Variants of a minibinder against a putative archaeal 3-methyladenine DNA glycosylase

The starting design was a helical minibinder of 69 residues, which sat with its second and third helices against a patch of strands and loops on its target, a putative 3-methyladenine DNA glycosylase from Archaea. The structures, and whether each change helped or hurt binding, were computed predictions that no measurement confirmed.

The target sequence was: MSAYRLDRGFYDRDTVELAKLLLGKVLCVRRGDIVMSCRIVETEAYVKNDKANHAYKGMTRRNKSMFGPPGTLYVYIVHTHYCMNVVRGGGEAVLLRAAEPLANVVGRLDGPGRLCRALGVDRSFDGEDLCVSERVWLWDDGYRFAKIAVTRRIGVTADAHRLLRFYIAGSPHVSRKNVPVRRLLDA

The starting design was: DKEKNEAIIAKAKEVIAELKAQKTKKERRAVFKKHNKAILAFVAMMREHPKNPAGQKAQFELLILIPKQ

Modelled complex:
Amino acid sequence: MSAYRLDRGFYDRDTVELAKLLLGKVLCVRRGDIVMSCRIVETEAYVKNDKANHAYKGMTRRNKSMFGPPGTLYVYIVHTHYCMNVVRGGGEAVLLRAAEPLANVVGRLDGPGRLCRALGVDRSFDGEDLCVSERVWLWDDGYRFAKIAVTRRIGVTADAHRLLRFYIAGSPHVSRKNVPVRRLLDA
Amino acid sequence: DKEKNEAIIAKAKEVIAELKAQKTKKERRAVFKKHNKAILAFVAMMREHPKNPAGQKAQFELLILIPKQ
């Protein structure tokens, strides 16, 4: 256990495992002389054989970051809000859905659009490398928790039965609490 | 207590100074590893006392050093 930046080896693993391992990690965004920080509490995995995945039909100009190295940040717009994803590579990524506020955060973090809005994450963050960026990074501050709740994903119509949403069980900061929990995993 | 928190902050400031003195990412990573317990104690103290002014300054300095490892 160490209190420092997550490196390439952390991201270079199975996408579902990455989605679970990101829970409890600290996300930091620097804006001038301020660092905003928050604890990731809710993630969703998007894998190759997944019709809900933006990269299901392969690489496009808009989703090219999903094919970057492990630890690339992929930011896209949905309707009127941004969503940010931690890229595994090969068209797979983990959506960051919600977080607990830690330092210098104003606003709500209980949804992927709300998370980006509160942190000031927009299209200019697309393609950032979480392993080297001084704008946005992840680190492990030693936080531990007991259980991971597993459910279906939120707002997904294709392949909606897949159990690819993960969150810190009992967290008051998750975006949606009324989806039936299908599994509880040891963290 | 107030004396314990001041000691934790003082140690964190020493670690920050050591980190700033390093010239390479590998050297900074080694300092983080060497002082892991002190850093985690400071993080825990700041969770309990988020508005401590000396703590907030040290927290900012620590956070901007994390991505430089």

On the binder's second helix, Phe32, Asn36, Ile39 and Leu40 lay along the target's N-terminus, and Val43 reached its Trp139 and Asp141. On the third helix, Phe60 covered the target's Asp33, Ile34 and Val35, while Leu63, Ile66 and Pro67 met a surface that included its Arg5, Trp137 and Trp139. Each new design was made from, and compared with, the best so far, which I will call the working design.

We begin with F60N, which replaced the aromatic ring resting on the target's Asp33, Ile34 and Val35. Predicted affinity rose sharply, and this became the working design. Asn60 hydrogen-bonded to the backbone of Asp33 and Val35. The binder also shifted, bringing its Arg47 against the target's Tyr143 and its Ile64 against Asp33. The exposed backbone here probably suited a small amide, which can both donate and accept hydrogen bonds, better than a ring that could only cover it.

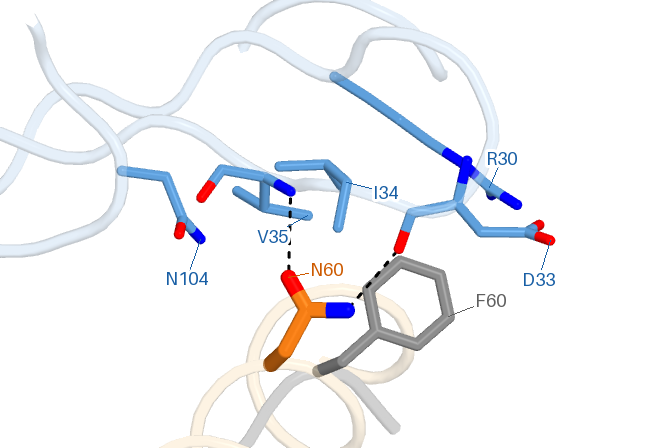
F60N is shown near the target's Asp33, Ile34 and Val35, with the old side chain in gray, the new one in orange and target residues in blue. Throughout, dashed lines are the polar contacts of just the one model drawn; the text goes by what most predictions agree on, which may be fewer bonds.

The next design combined R29M with N60F. Arg29, on the second helix, had only grazed the target's Tyr4, and Asn60 had been bonded to the backbone of Asp33 and Val35. This was expected to be a much weaker binder, and it was set aside. It could not be placed on the target with confidence, so there were no new contacts to read. The return of phenylalanine was the likely cause, given the previous comparison, although R29M may have contributed.

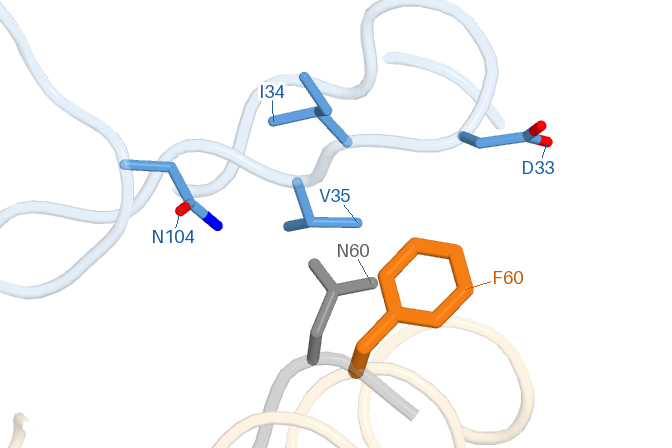
N60F is shown with the target's Asp33, Ile34, Val35 and Asn104.

At the binder's C-terminal end, P67Y and Q69M came together. Pro67 had rested on the target's Trp137 and made a backbone hydrogen bond to Arg5, while Gln69 had touched Tyr4 and bonded to the backbone of Ala3. Predicted affinity fell steeply, and neither mutation was kept. Tyr67 retained the Arg5 bond, added one to Arg30, and lay against Arg30, Glu134 and Trp137. Met69 stayed on Tyr4 without the Ala3 bond. Elsewhere, the binder's Arg47 left Tyr143, and its Ile64 and Lys68 parted from Arg30. The bulky tyrosine may have made its contacts at its neighbours' expense, but the two mutations were not separated.

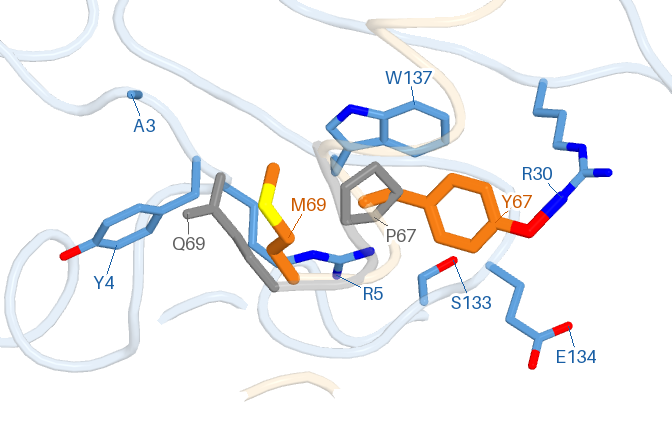
P67Y and Q69M are shown among the target's Ala3, Tyr4, Arg5, Arg30, Glu134 and Trp137.

R47K exchanged one positive side chain for another on the second helix. Arg47 had formed a salt bridge with the target's Asp141 and leaned on Tyr143, close to the like-charged Arg39. The result was expected to be a far weaker binder, so arginine stayed. No reliable bound arrangement emerged for the lysine variant. Charge alone was apparently insufficient, and arginine's longer reach and flat guanidinium group may have let it engage the carboxylate and the ring at once.

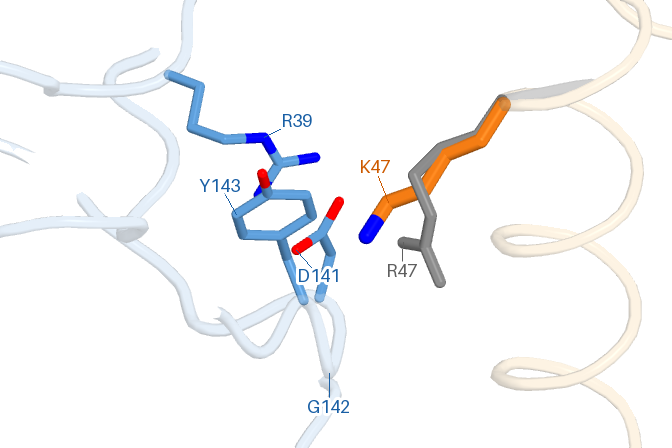
R47K, laid onto the earlier design's pose, is shown with the target's Arg39, Asp141 and Tyr143.

On the same helix, K33F replaced a lysine that had shared a backbone hydrogen bond with the target's Tyr4. Predicted affinity fell, and the working design stood. Phe33 only brushed Tyr4, and the hydrogen bond was gone. The new ring seemingly found too little packing to make up for that loss.

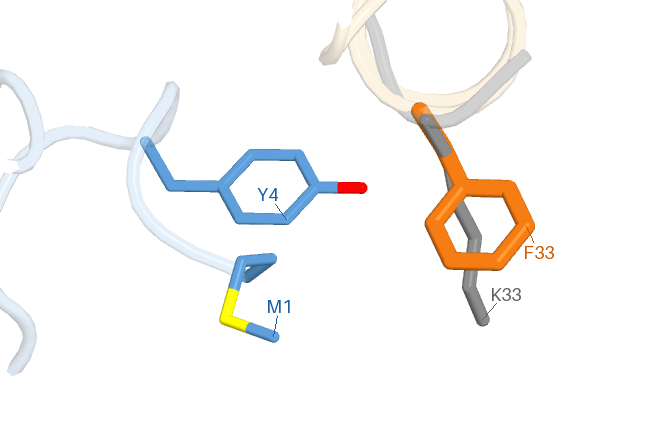
K33F is shown beside the target's Met1 and Tyr4.

P67G removed the proline ring that had sat on the target's Trp137, next to the backbone bond with Arg5. This was expected to be a stronger binder, and it became the working design. Gly67 kept the Arg5 bond and gave up the Trp137 contact, while the binder's Gln69 now lay against Arg5 and bonded to its backbone. A plausible reading is that glycine's flexibility let the tail settle more comfortably against the target.

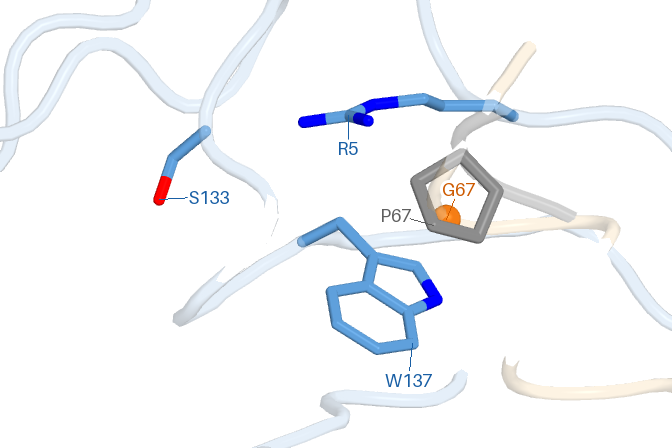
P67G is shown with the target's Arg5, Ser133 and Trp137.

K25R changed a second-helix residue that had made no lasting contact with the target. Predicted affinity was essentially unchanged, and the mutation was not carried forward. Arg25 reached the target's Val132, bonded to its backbone and formed a salt bridge with Glu134, and the binder's Arg47 gained a bond to the backbone of Asp141. However, Arg25 also approached the target's Arg5. That repulsion, along with the cost of ordering a long side chain, may have cancelled the gains.

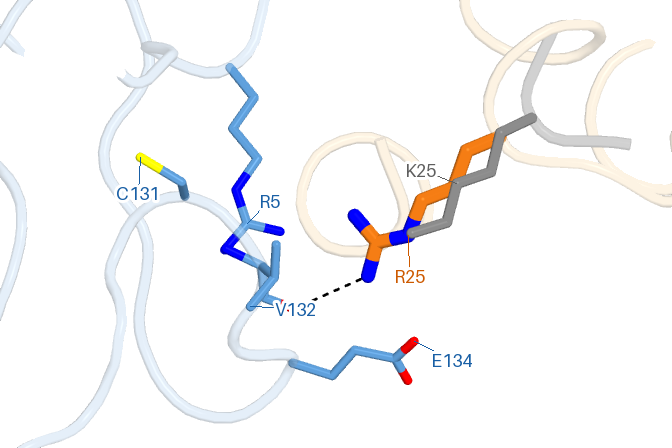
K25R is shown near the target's Arg5, Val132 and Glu134.

On the third helix, I64L was paired with G67S. Ile64 had touched the target's Arg30, Asp33 and Val35, and Gly67 had supplied the backbone bond to Arg5. The design was expected to bind about as well as before, and it was not adopted. Leu64 kept Arg30 and Val35, while Ser67 kept the Arg5 bond and reached Trp137. The binder's Leu63 picked up Cys28, and its Lys68 moved clear of Arg30. Both substitutions seemed modest enough to fit, though opposing effects could have been hidden in the pair.

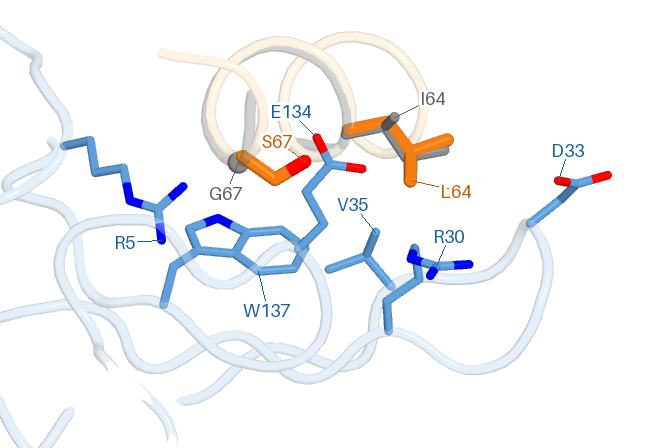
I64L and G67S are shown with the target's Arg5, Arg30, Asp33, Val35 and Trp137.

I64P then put proline in place of that same isoleucine, which had lain across the target's Arg30, Asp33 and Val35. Predicted affinity held about level, and isoleucine remained. Pro64 touched only Val35, and the binder's Lys68 again moved away from Arg30. Notably, its Asn60 exchanged the backbone bonds to Asp33 and Val35 for a hydrogen bond to the target's Asn104. Proline often distorts a helix, but the alternative partner and reduced repulsion may have compensated.

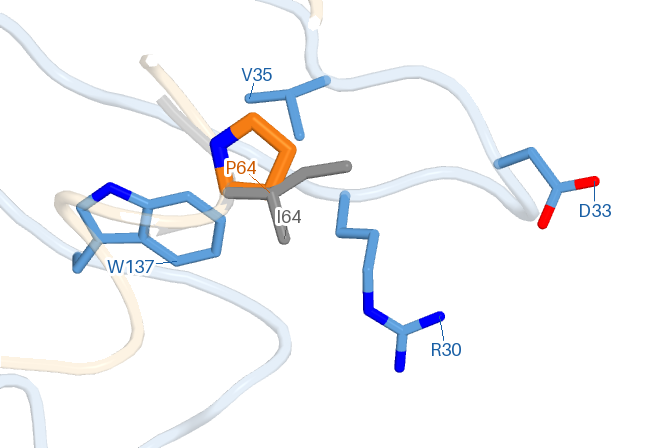
I64P is shown with the target's Arg30, Asp33, Val35 and Trp137.

K68R altered the lysine that had been sitting near the target's positively charged Arg30. Predicted affinity hardly moved, so the working design was unchanged. Arg68 made only glancing contact with the target's Arg5 and Glu134, and the binder's Asn36 settled against Ser2. Neither positive side chain appeared to contribute much at this position.

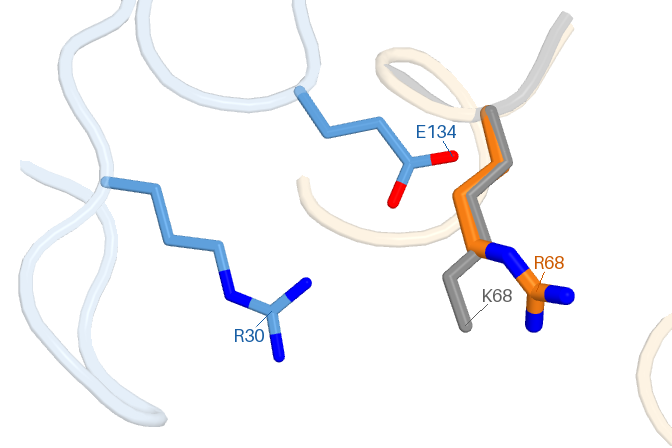
K68R is shown near the target's Arg30 and Glu134.

N36T and N60V replaced an asparagine on each contacting helix. Asn36 had lightly touched the target's Met1, Ser2 and Ala3, and Asn60 had bonded to the backbone of Asp33 and Val35. This was expected to be a weaker binder, and it was dropped. Thr36 had no consistent contact, and Val60 only skimmed Asp33, Val35 and Asn104. The binder's Ile64 lost Asp33, although its Leu40 gained Asp141. Valine's side chain cannot form hydrogen bonds, which offered a likely explanation, but some of the loss could have come from N36T.

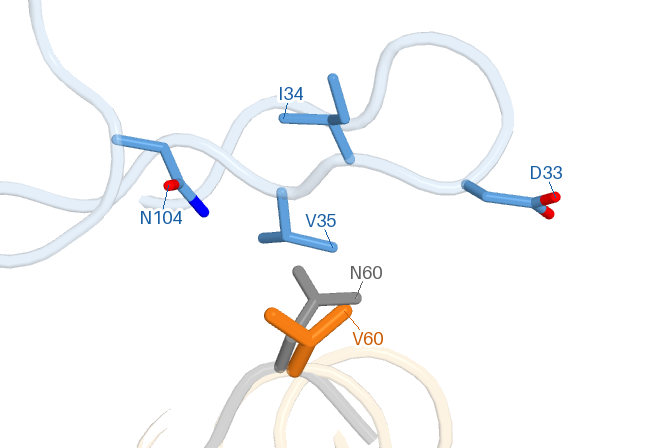
N60V is shown with the target's Asp33, Ile34, Val35 and Asn104.

Another pair was V43E with L63I. Val43 had rested on the target's Asp141, and Leu63 on Val35 and Trp139. Predicted affinity stayed much the same, and neither mutation was retained. Glu43 lay against Trp139 and Asp141, placing negative charges close together, while Ile63 spread across Cys28, Val35, Trp137 and Trp139. The binder's Phe32 and Ile39 gained contact with Tyr4, and its Arg47 bonded to the backbone of Asp141. Broader packing may have offset the charge repulsion.

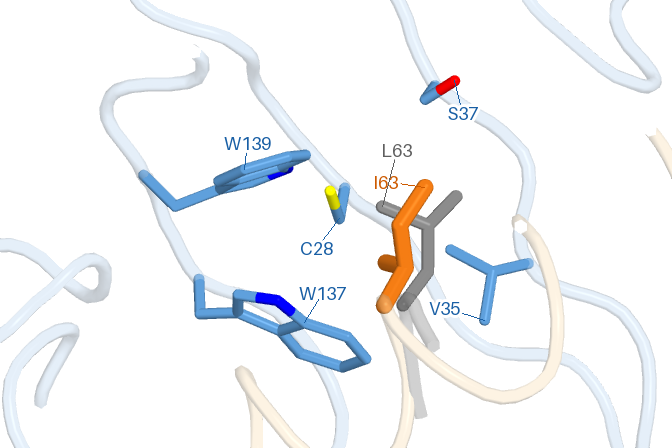
L63I is shown among the target's Cys28, Val35, Trp137 and Trp139.

V43A came with Q69M. Val43 had been against the target's Asp141, and Gln69 had touched Arg5 and bonded to its backbone. Predicted affinity rose, and both mutations entered the working design. Ala43 still touched Asp141, Met69 lay on Arg5 without the hydrogen bond, and the binder's Arg47 bonded to the backbone of Asp141. Alanine may have left more room around that aspartate, but the same Arg47 bond had appeared in designs with no predicted gain. The contacts therefore did not fully explain the result, and neither mutation could be credited alone.

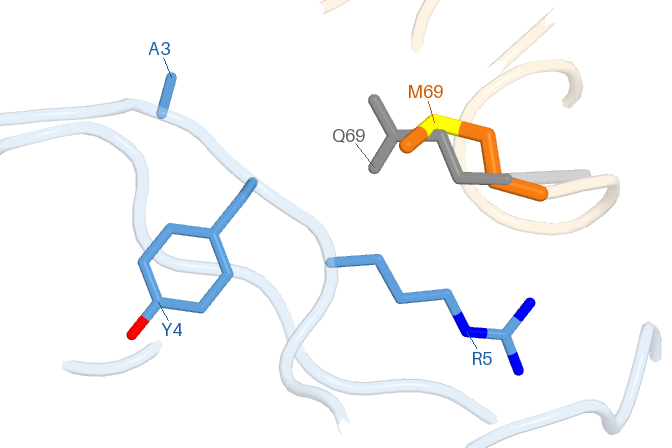
Q69M is shown beside the target's Ala3, Tyr4 and Arg5.

N60Y replaced the amide that had been bonded to the backbone of the target's Asp33 and Val35. The design was expected to be a weaker binder, so asparagine stayed. Tyr60 kept a bond to the Asp33 backbone and covered Asp33, Ile34 and Val35, but lost the Val35 bond. The binder's Leu63 gained a backbone hydrogen bond with Trp137, while its Ile64 left Asp33 and its Lys68 left Arg30. As with phenylalanine, a large ring seemed to suit this spot less well than a compact polar group, even when it carried a hydroxyl.

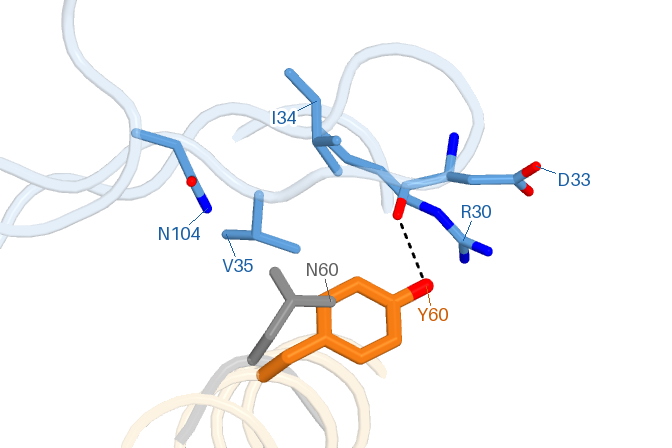
N60Y is shown with the target's Asp33, Ile34, Val35 and Asn104.

I39V and I66S shortened two isoleucines. Both had rested on the target's Trp139, and Ile66 had also touched Arg5. Predicted affinity fell, and the pair was discarded. Val39 contacted Ala3 instead of Trp139, while Ser66 stayed on Trp139 and hydrogen-bonded to Trp137. The binder's Asn36 also gained a bond to the backbone of Met1. These polar contacts probably did not repay the reduced hydrophobic cover over Trp139, although each mutation's share was unresolved.

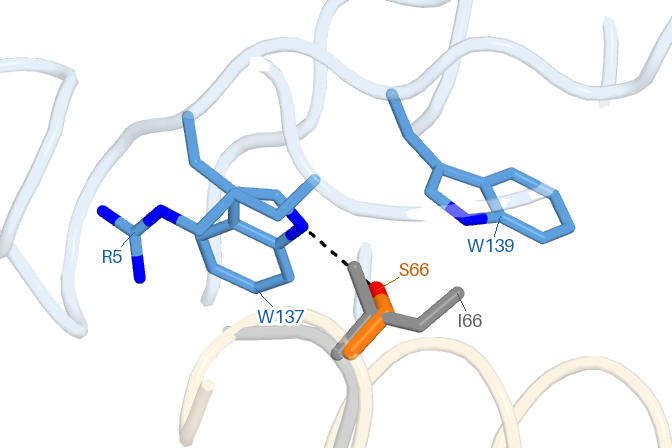
I66S is shown with the target's Arg5, Trp137 and Trp139.

The best design of the series thus carried V43A, F60N, P67G and Q69M, and it was expected to be a much stronger binder than the start, with a confidently modelled interface. Its sequence was: DKEKNEAIIAKAKEVIAELKAQKTKKERRAVFKKHNKAILAFAAMMREHPKNPAGQKAQNELLILIGKM

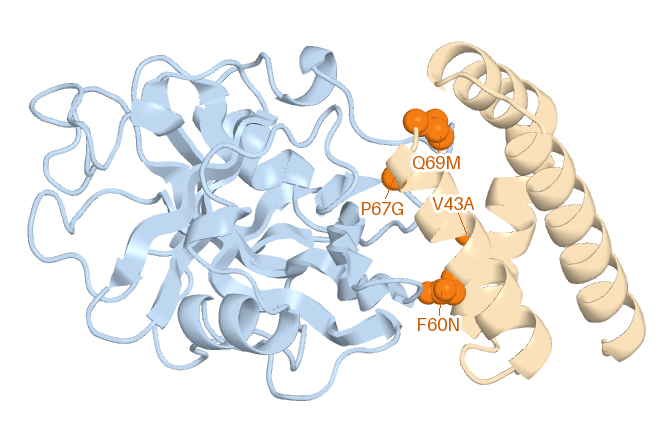
The final complex is shown with the target in pale blue, the binder in pale orange and the side chains that differ from the start as orange spheres.

So what did this target want from a binder? The predictions most clearly favored asparagine at binder position 60, facing the backbone of the target's Asp33 and Val35, and arginine at 47, engaging its Asp141 and Tyr143. Between them, the best design placed aliphatic side chains at 39, 63, 64 and 66 over the target's Val35 and Trp139, while its Asn36 and Leu40 held the target's N-terminus. At 67 the predictions favored a small residue, with glycine preserving the backbone bond to the target's Arg5, and they favored alanine at 43 and methionine at 69 as a pair. Positions 25, 64 and 68 tolerated the changes tried.

The predictions argued against aromatic rings at 60, lysine at 47 and phenylalanine at 33. Less certainly, because these mutations came with others, they also argued against valine at 60, tyrosine at 67 and trimming the hydrophobic side chains that covered the target's Trp139.